Student: The target is the ferric uptake regulation protein from Tannerellaceae.

Target sequence: MTPDLYDFEKMKARFSRYLIEKGMRKTTERFMILDHICRIQGHFDVEMLHKQLDDDHFHVSRASIYNTIETLMDAHIVIRHQFTAQLVQYELHDAAATHHHAICSYCGAVKEIKDERLSDGVSRLRTPRFTYEYHSLYLYGICSKCKFRMAHRSKKSVAT

Starting minibinder: QRTLDEFKAELEKDYYVDIKIYKNKKKKTAYLEIILFAKDPLGNPMSLDEVIDLVAQMIPNIPQ

Predicted starting complex, target first:
């Protein structure tokens, strides 16, 4: 049995506990947004989530979505990935703990990497005076598509 | 166990590394963000598959 099937009821309970602890209101809007995040089962951005909610006839502003995501990040339920300067995506924290990311520096394509040796190695690093909680690992290089385009762009320039 | 600074220093011999620590002072916990840009010894960008292979071999073998 794998933990990568994200149960809305489990996440709802964690979020409810956080909201009570912070004295924040448990609104239907916040939990509808969380429910749709759990349905995505992957990376998402504000626009993707906004469209998905609208398609389900639950109309919320982008500002409300952004504010709920920030609260979910403060609750350690969602994590933010700044993959490139122009590409920000989010993911459930528990999902992000199961993999790392490789990003093409040229096109921004993202590949998930699963290698427990990487996770184990990083988790053994000492952080003085603080207890390690989790980490994100981002590896940057050039995807084969971009590498091919760069080589053929040079050859095309010469041939014509 | 090695320190974060020792790990960073080993990687920086050959690669650009950016390691950030985000601390929650109330809970005394830390989150690490590790960003590695891989280039070959001549400074040319590496393919993603080469970067993945390099890092997967490197982390288990980095001495304390």
């Amino acid at each position: 049995m794998t933990p990568d099937l994200y149960d809305f009821e489990k996440m709802k309970a964690r979020f409810s506990r956080y909201l009570i602890e912070k004295g924040m209101r448990k609104t239907t809007e916040r939990f509808m947004i969380l429910d749709h995040i759990c349905r995505i089962q992957g990376h998402f951005d504000v626009e993707m989530l906004h469209k998905q909610l609208d398609d389900d006839h639950f109309h919320v502003s982008r500002a409300s979505i952004y504010n709920t995501i920030e609260t979910l990040m403060d609750a350690h339920i969602v994590i933010r990935h700044q993959f490139t300067a122009q590409l920000v995506q989010y993911e459930l924290h528990d999902a992000a703990a199961t993999h790392h990311h490789a990003i093409c520096s040229y096109c921004g394509a993202v590949k998930e990497i699963k290698d427990e040796r990487l996770s184990d190695g990083v988790s053994r690093l000492r952080t003085p005076r603080f207890t390690y909680e989790y980490h994100s690992l981002y590896l940057y290089g050039i995807c084969s598509k971009c590498k091919f385009r760069m080589a053929h762009r040079s050859k095309k320039s010469v041939a014509t | 166990q090695r320190t974060l600074d020792e790990f960073k220093a080993e990687l920086e011999k050959d690669y650009y590394v950016d390691i950030k620590i985000y601390k929650n002072k109330k809970k005394k916990t830390a989150y690490l963000e590790i960003i590695l840009f891989a280039k070959d010894p001549l400074g040319n960008p590496m393919s993603l598959d080469e970067v993945i292979d390099l890092v997967a071999q490197m982390i288990p073998n980095i001495p304390q």

Tutor: All structures and outcomes here are computed predictions, with no measurement behind them.

Student: What does I35→T/F37→R do to the binder?

Tutor: It gives a better predicted binder and becomes the parent sequence. Both positions lie on the binder's second strand and still touch target Y140, though T35 gives up the contact with target Y138. Polar side chains may suit this face of the strand, but the contacts don't show which swap helps.

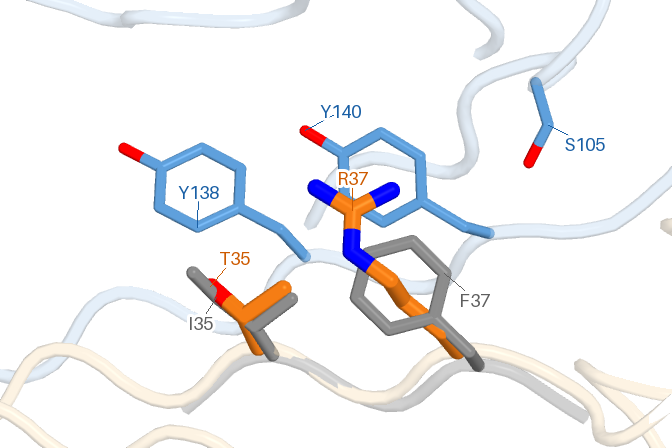
I35→T/F37→R near target Y138 and Y140, with old side chains gray, new ones orange and target residues blue. These views use one predicted model apiece and draw its polar contacts as dashes; only those that persist from model to model count as bonds in the text.

Student: And L32→F/Q57→R?

Tutor: Predicted binding is about the same, so the parent sequence stays. On the second strand, F32 trades target H135 for T127 and keeps its backbone hydrogen bonds to target Y134 and S136. In the second helix, Q57 only grazes target R117, so R57 loses little by having no lasting contact.

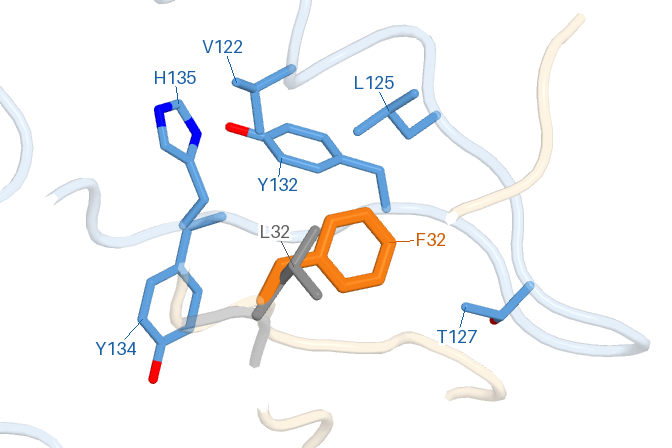
L32→F beside target L125, T127, Y132 and H135.

Student: How does F7→P/V55→L fare?

Tutor: No real change is expected, and neither swap is kept. Proline removes the contact between this first-helix position and target L125. In the second helix, L55 adds target L137 to L118 and L139. A loss and a gain may cancel, or both may be minor.

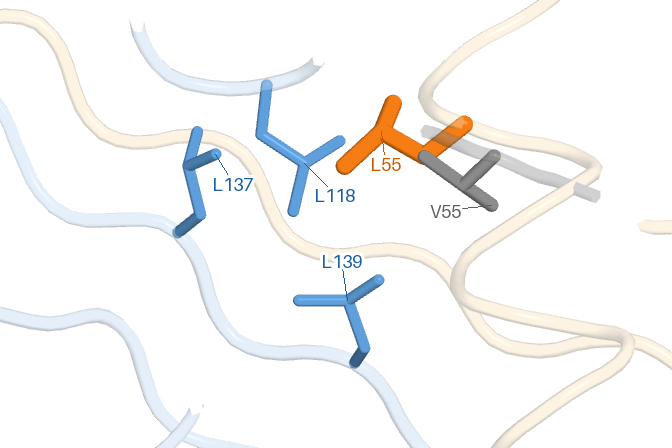
V55→L among target L118, L137 and L139.

Student: What about Y15→F/K27→R?

Tutor: That pair is expected to help, and it carries forward into the parent sequence. Position 15 in the binder's first strand loses a hydroxyl, while loop position 27 stays positive. Neither touches the target consistently before or after, so the contacts leave the gain unexplained.

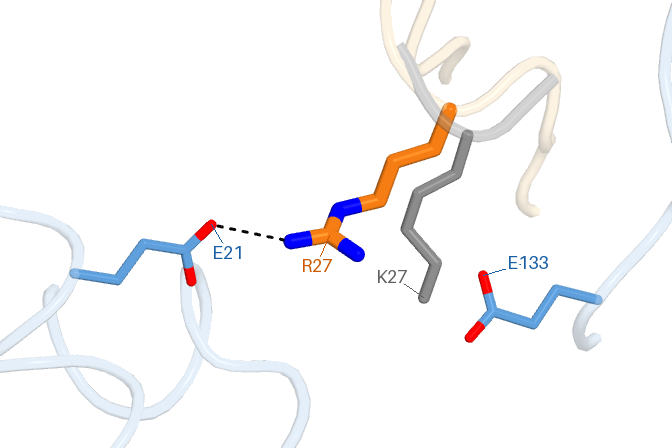
K27→R with target E21 and E133.

Student: What happens with R27→N/E33→L?

Tutor: The prediction stays level, and the parent sequence stands. Loop position 27 remains clear of the target. On the second strand, L33 lies against target Y138 as the glutamate does, suggesting that this contact needs no charge.

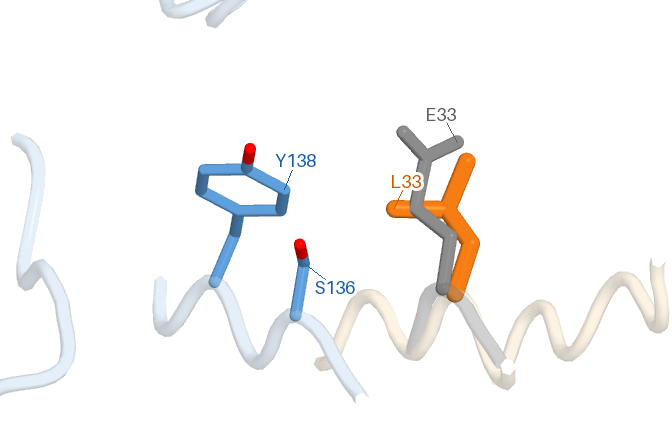
E33→L near target S136 and Y138.

Student: What does the round with L36→Y/A56→L give?

Tutor: A far poorer predicted binder, which is dropped. Y36 keeps the second strand's backbone bonds and still touches target L137 and L139. In the second helix, L56 adds target D115 to R117 and L118. Further along the strand, binder A30 and L32 lose target Y132. The extra bulk, or a hydroxyl among leucines, may disturb the fit, but either swap could be responsible.

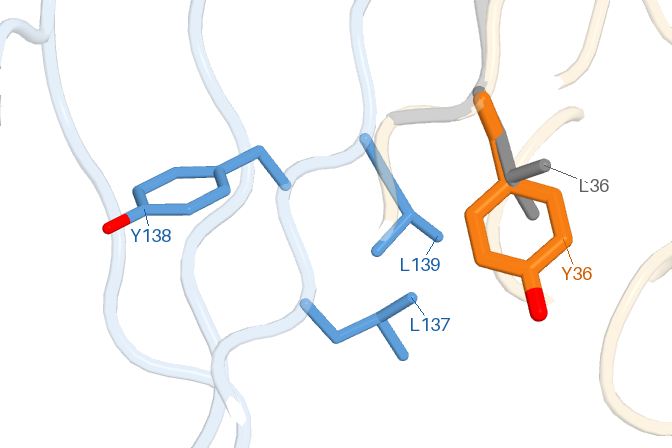
L36→Y against target L137, Y138 and L139.

Student: And Y31→R/V51→A?

Tutor: It is expected to bind much like the parent sequence, which stays. On the second strand, Y31 touches target I79, Y134, H135 and S136, whereas R31 touches only Y134 and hydrogen-bonds to it. In the second helix, A51 still reaches target L139. The tyrosine's broad contact appears dispensable.

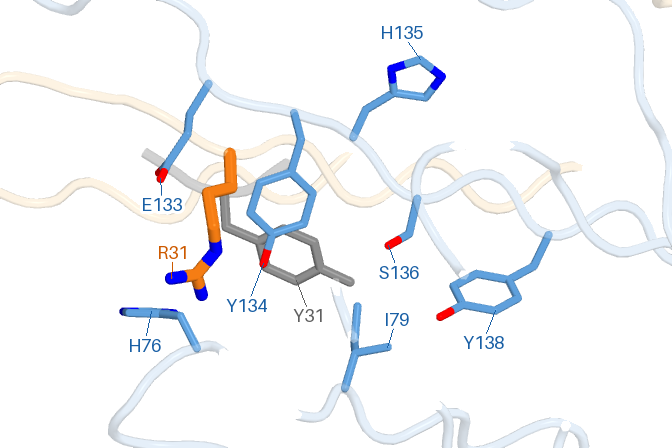
Y31→R near target I79, Y134, H135 and S136.

Student: What comes of A30→Y/D40→E?

Tutor: The pair is expected to neither help nor hurt, and is set aside. Y30 extends from the second strand to target T127 and hydrogen-bonds to the backbone of target L125, while loop residue E40 gains a bond to target Y106. Binder Y31 loses several contacts, however, which may offset these gains.

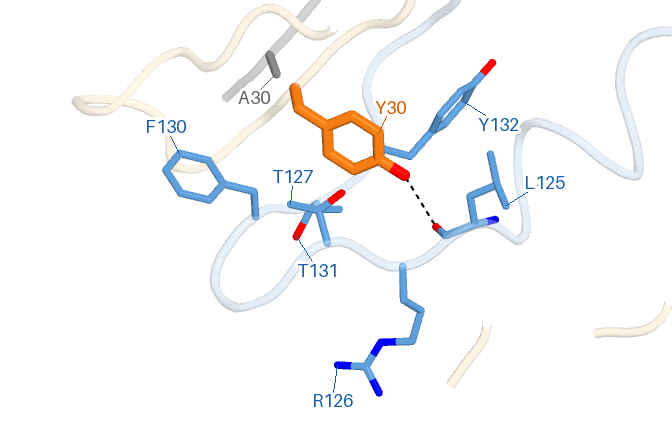
A30→Y among target L125, T127, F130 and Y132.

Student: How about F7→Y/L48→Q?

Tutor: This is expected to be a weaker binder, so it is discarded. In the second helix, L48 nestles among target A102, I103, C104, G141 and C143, and Q48 loses I103 and C104. Y7 keeps target L125 but loses V122. Since the round with proline at 7 holds level, I suspect the polar amide in a largely nonpolar pocket, though it isn't tested alone.

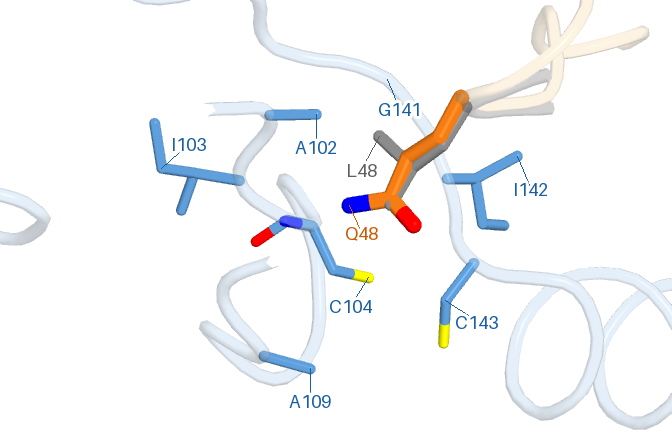
L48→Q beside target A102, I103, C104 and C143.

Student: And T29→V/I59→D?

Tutor: Those swaps are expected to hurt, and the parent sequence is retained. On the second strand, V29 still touches target E133 but lacks the hydroxyl to hydrogen-bond with it. In the second helix, D59 loses the isoleucine's contact with target G121 and only brushes R117. Either the missing bond or a charge replacing nonpolar packing could explain it.

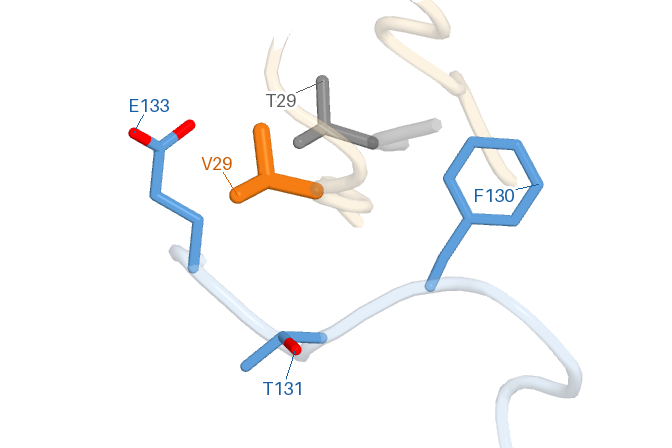
T29→V next to target T131 and E133.

Student: What does K28→H/L32→F do?

Tutor: It makes no clear difference to predicted binding and isn't adopted. H28 keeps the second strand's bond to target T131, which runs through the backbone. F32 gains target L125, R126 and T127 while losing H135, so the larger ring again seems to fit without benefit.

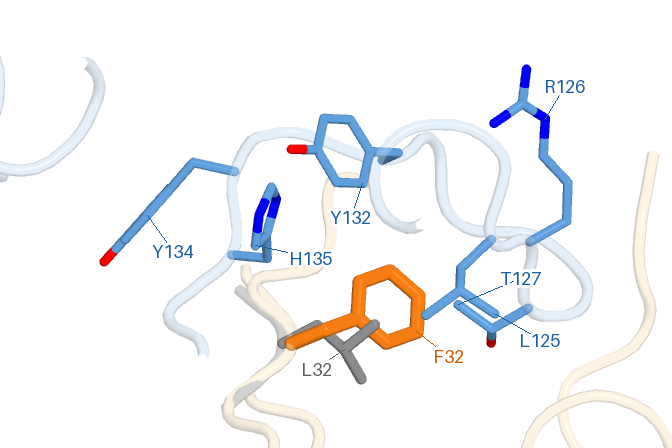
L32→F near target L125, R126, T127 and Y132.

Student: What about T3→P/F7→I?

Tutor: The result is a comparable predicted binder, leaving the parent sequence in place. In the first helix, P3 loses target L125, and I7 keeps L125 but loses target V122. This helix appears to tolerate reduced contact.

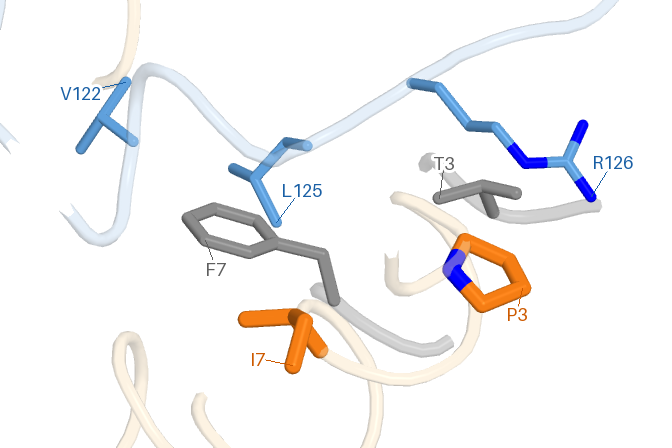
T3→P/F7→I with target V122, L125 and R126.

Student: How does Q1→N/A56→V turn out?

Tutor: Expected binding hardly moves, so neither swap stays. At the binder's tip, N1 settles against target R126, which the glutamine only skims. V56 touches target D115 in place of R117 and L118. A little more bulk seems acceptable here, though that doesn't clear leucine.

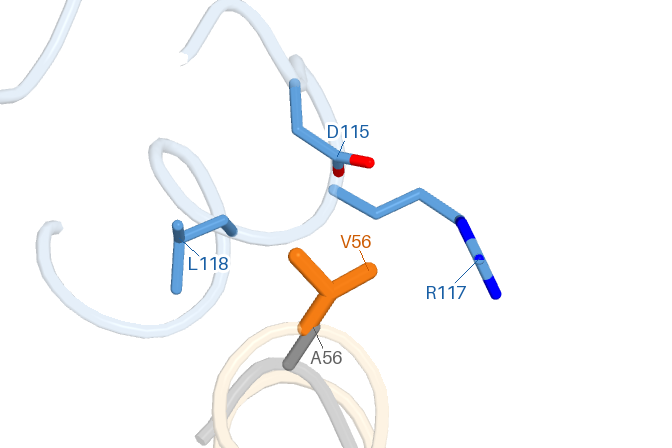
A56→V near target D115, R117 and L118.

Student: And R27→V/I34→V?

Tutor: It is about as good a predicted binder as the parent sequence, which remains. V27 makes no lasting contact. On the second strand, the shorter V34 loses target V122 but keeps L137 and the backbone bonds to target S136 and Y138, which may be enough.

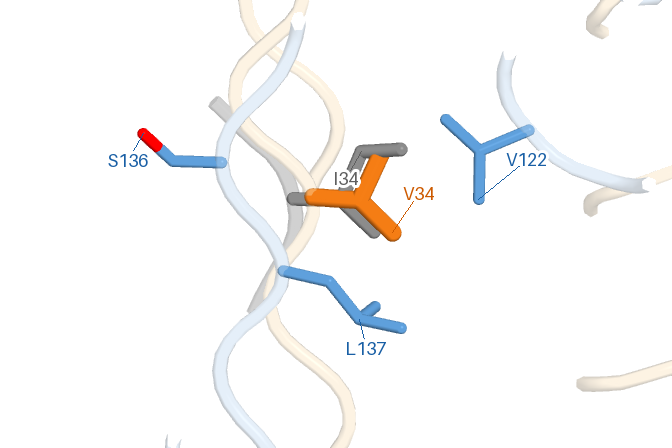
I34→V beside target V122, S136 and L137.

Student: What happens with L36→F/V51→T?

Tutor: A weaker binder is expected, and the pair is rejected. F36 still touches target L137 and L139, but the polar T51 scarcely reaches L139. Binder M46 loses its backbone bond to target I142, and binder L48 loses target C104 and C143. Both rounds with a ring at 36 fare worse, which suggests crowding, although each includes another swap.

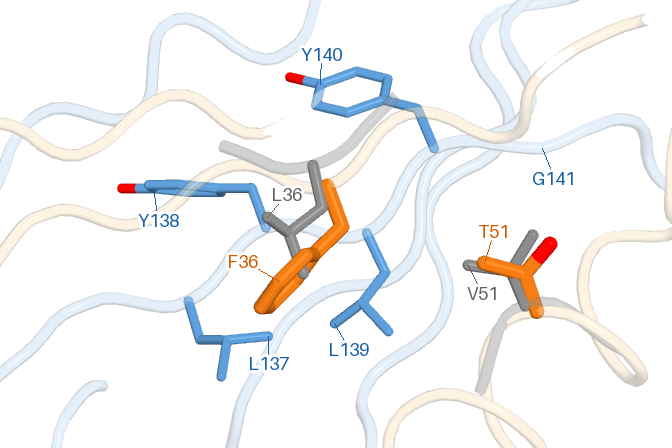
L36→F/V51→T around target L137, L139 and Y140.

Student: What about R27→K/A30→S?

Tutor: Predicted binding is essentially unchanged, and the parent sequence holds. K27 only grazes target E133. S30 exchanges packing against target F130 and Y132 for a hydrogen bond to target T127. Alanine, tyrosine and serine all keep the backbone bonds here, perhaps explaining the tolerance.

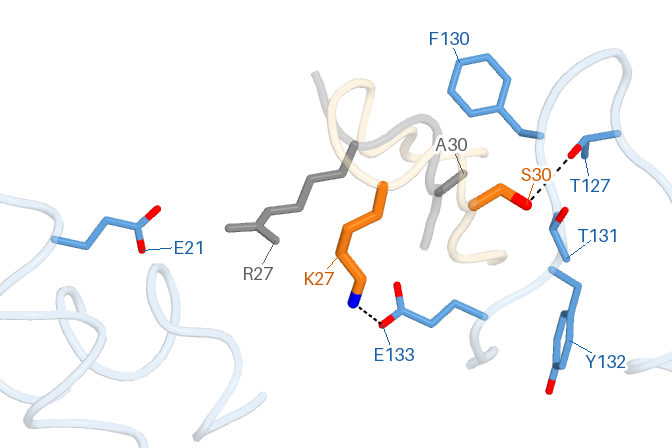
R27→K/A30→S near target T127, F130, Y132 and E133.

Student: And R27→K/P45→G?

Tutor: That round is expected to be neutral, and is not kept. K27 has no consistent contact. In the loop before the second helix, G45 loses the proline's packing against target I142 but makes a backbone hydrogen bond to target K147, possibly an even trade.

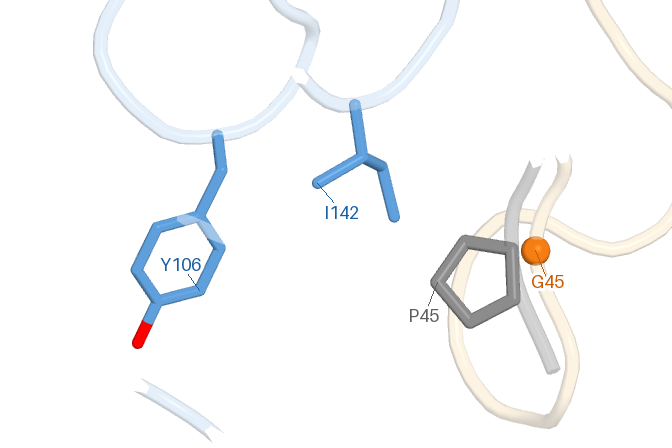
P45→G near target Y106 and I142.

Student: Which design is best overall?

Tutor: The one carrying Y15→F/K27→R/I35→T/F37→R. It is a far better predicted binder than the start, and its interface is modelled with confidence.

Final sequence: QRTLDEFKAELEKDFYVDIKIYKNKKRKTAYLEITLRAKDPLGNPMSLDEVIDLVAQMIPNIPQ

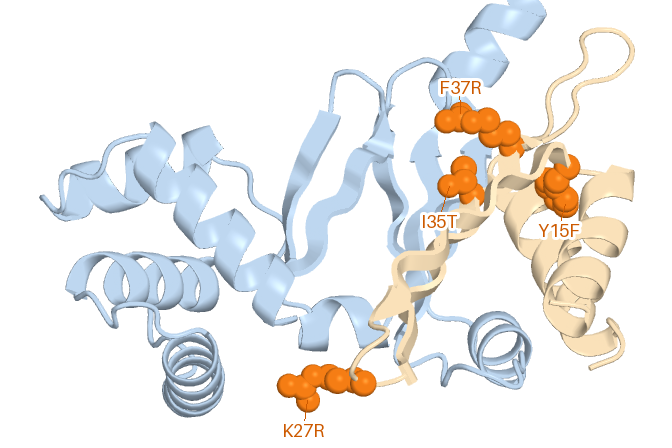
The final complex, with the target pale blue, the binder pale orange and the changed side chains as orange spheres.

Student: So what does this target want from a binder?

Tutor: The predictions favor a strand, binder residues 28 to 38, paired backbone to backbone with target T131 to Y140. Binder M46 and L48 add backbone bonds to target I142. Along that strand, they favor leucine at 36, a branched nonpolar residue at 34, and threonine and arginine together at 35 and 37 over target Y140. Threonine at 29, bonded to target E133, is the safer choice.

Beside the strand, they favor a helix with nonpolar side chains: L48 by target A102 and C104, a small residue at 51 against target L139, valine or leucine at 55 by target L118, and I59 against target G121. Binder D49 and E50 form salt bridges with target K111 and K147, though neither is varied. F15 with R27 is favored for reasons the contacts don't reveal, while positions 30 to 33 accept varied side chains.

The predictions argue against rings at 36, polar residues at 48, 51 and 59, and perhaps leucine at 56. Each of those warnings comes from paired swaps, so each remains an inference.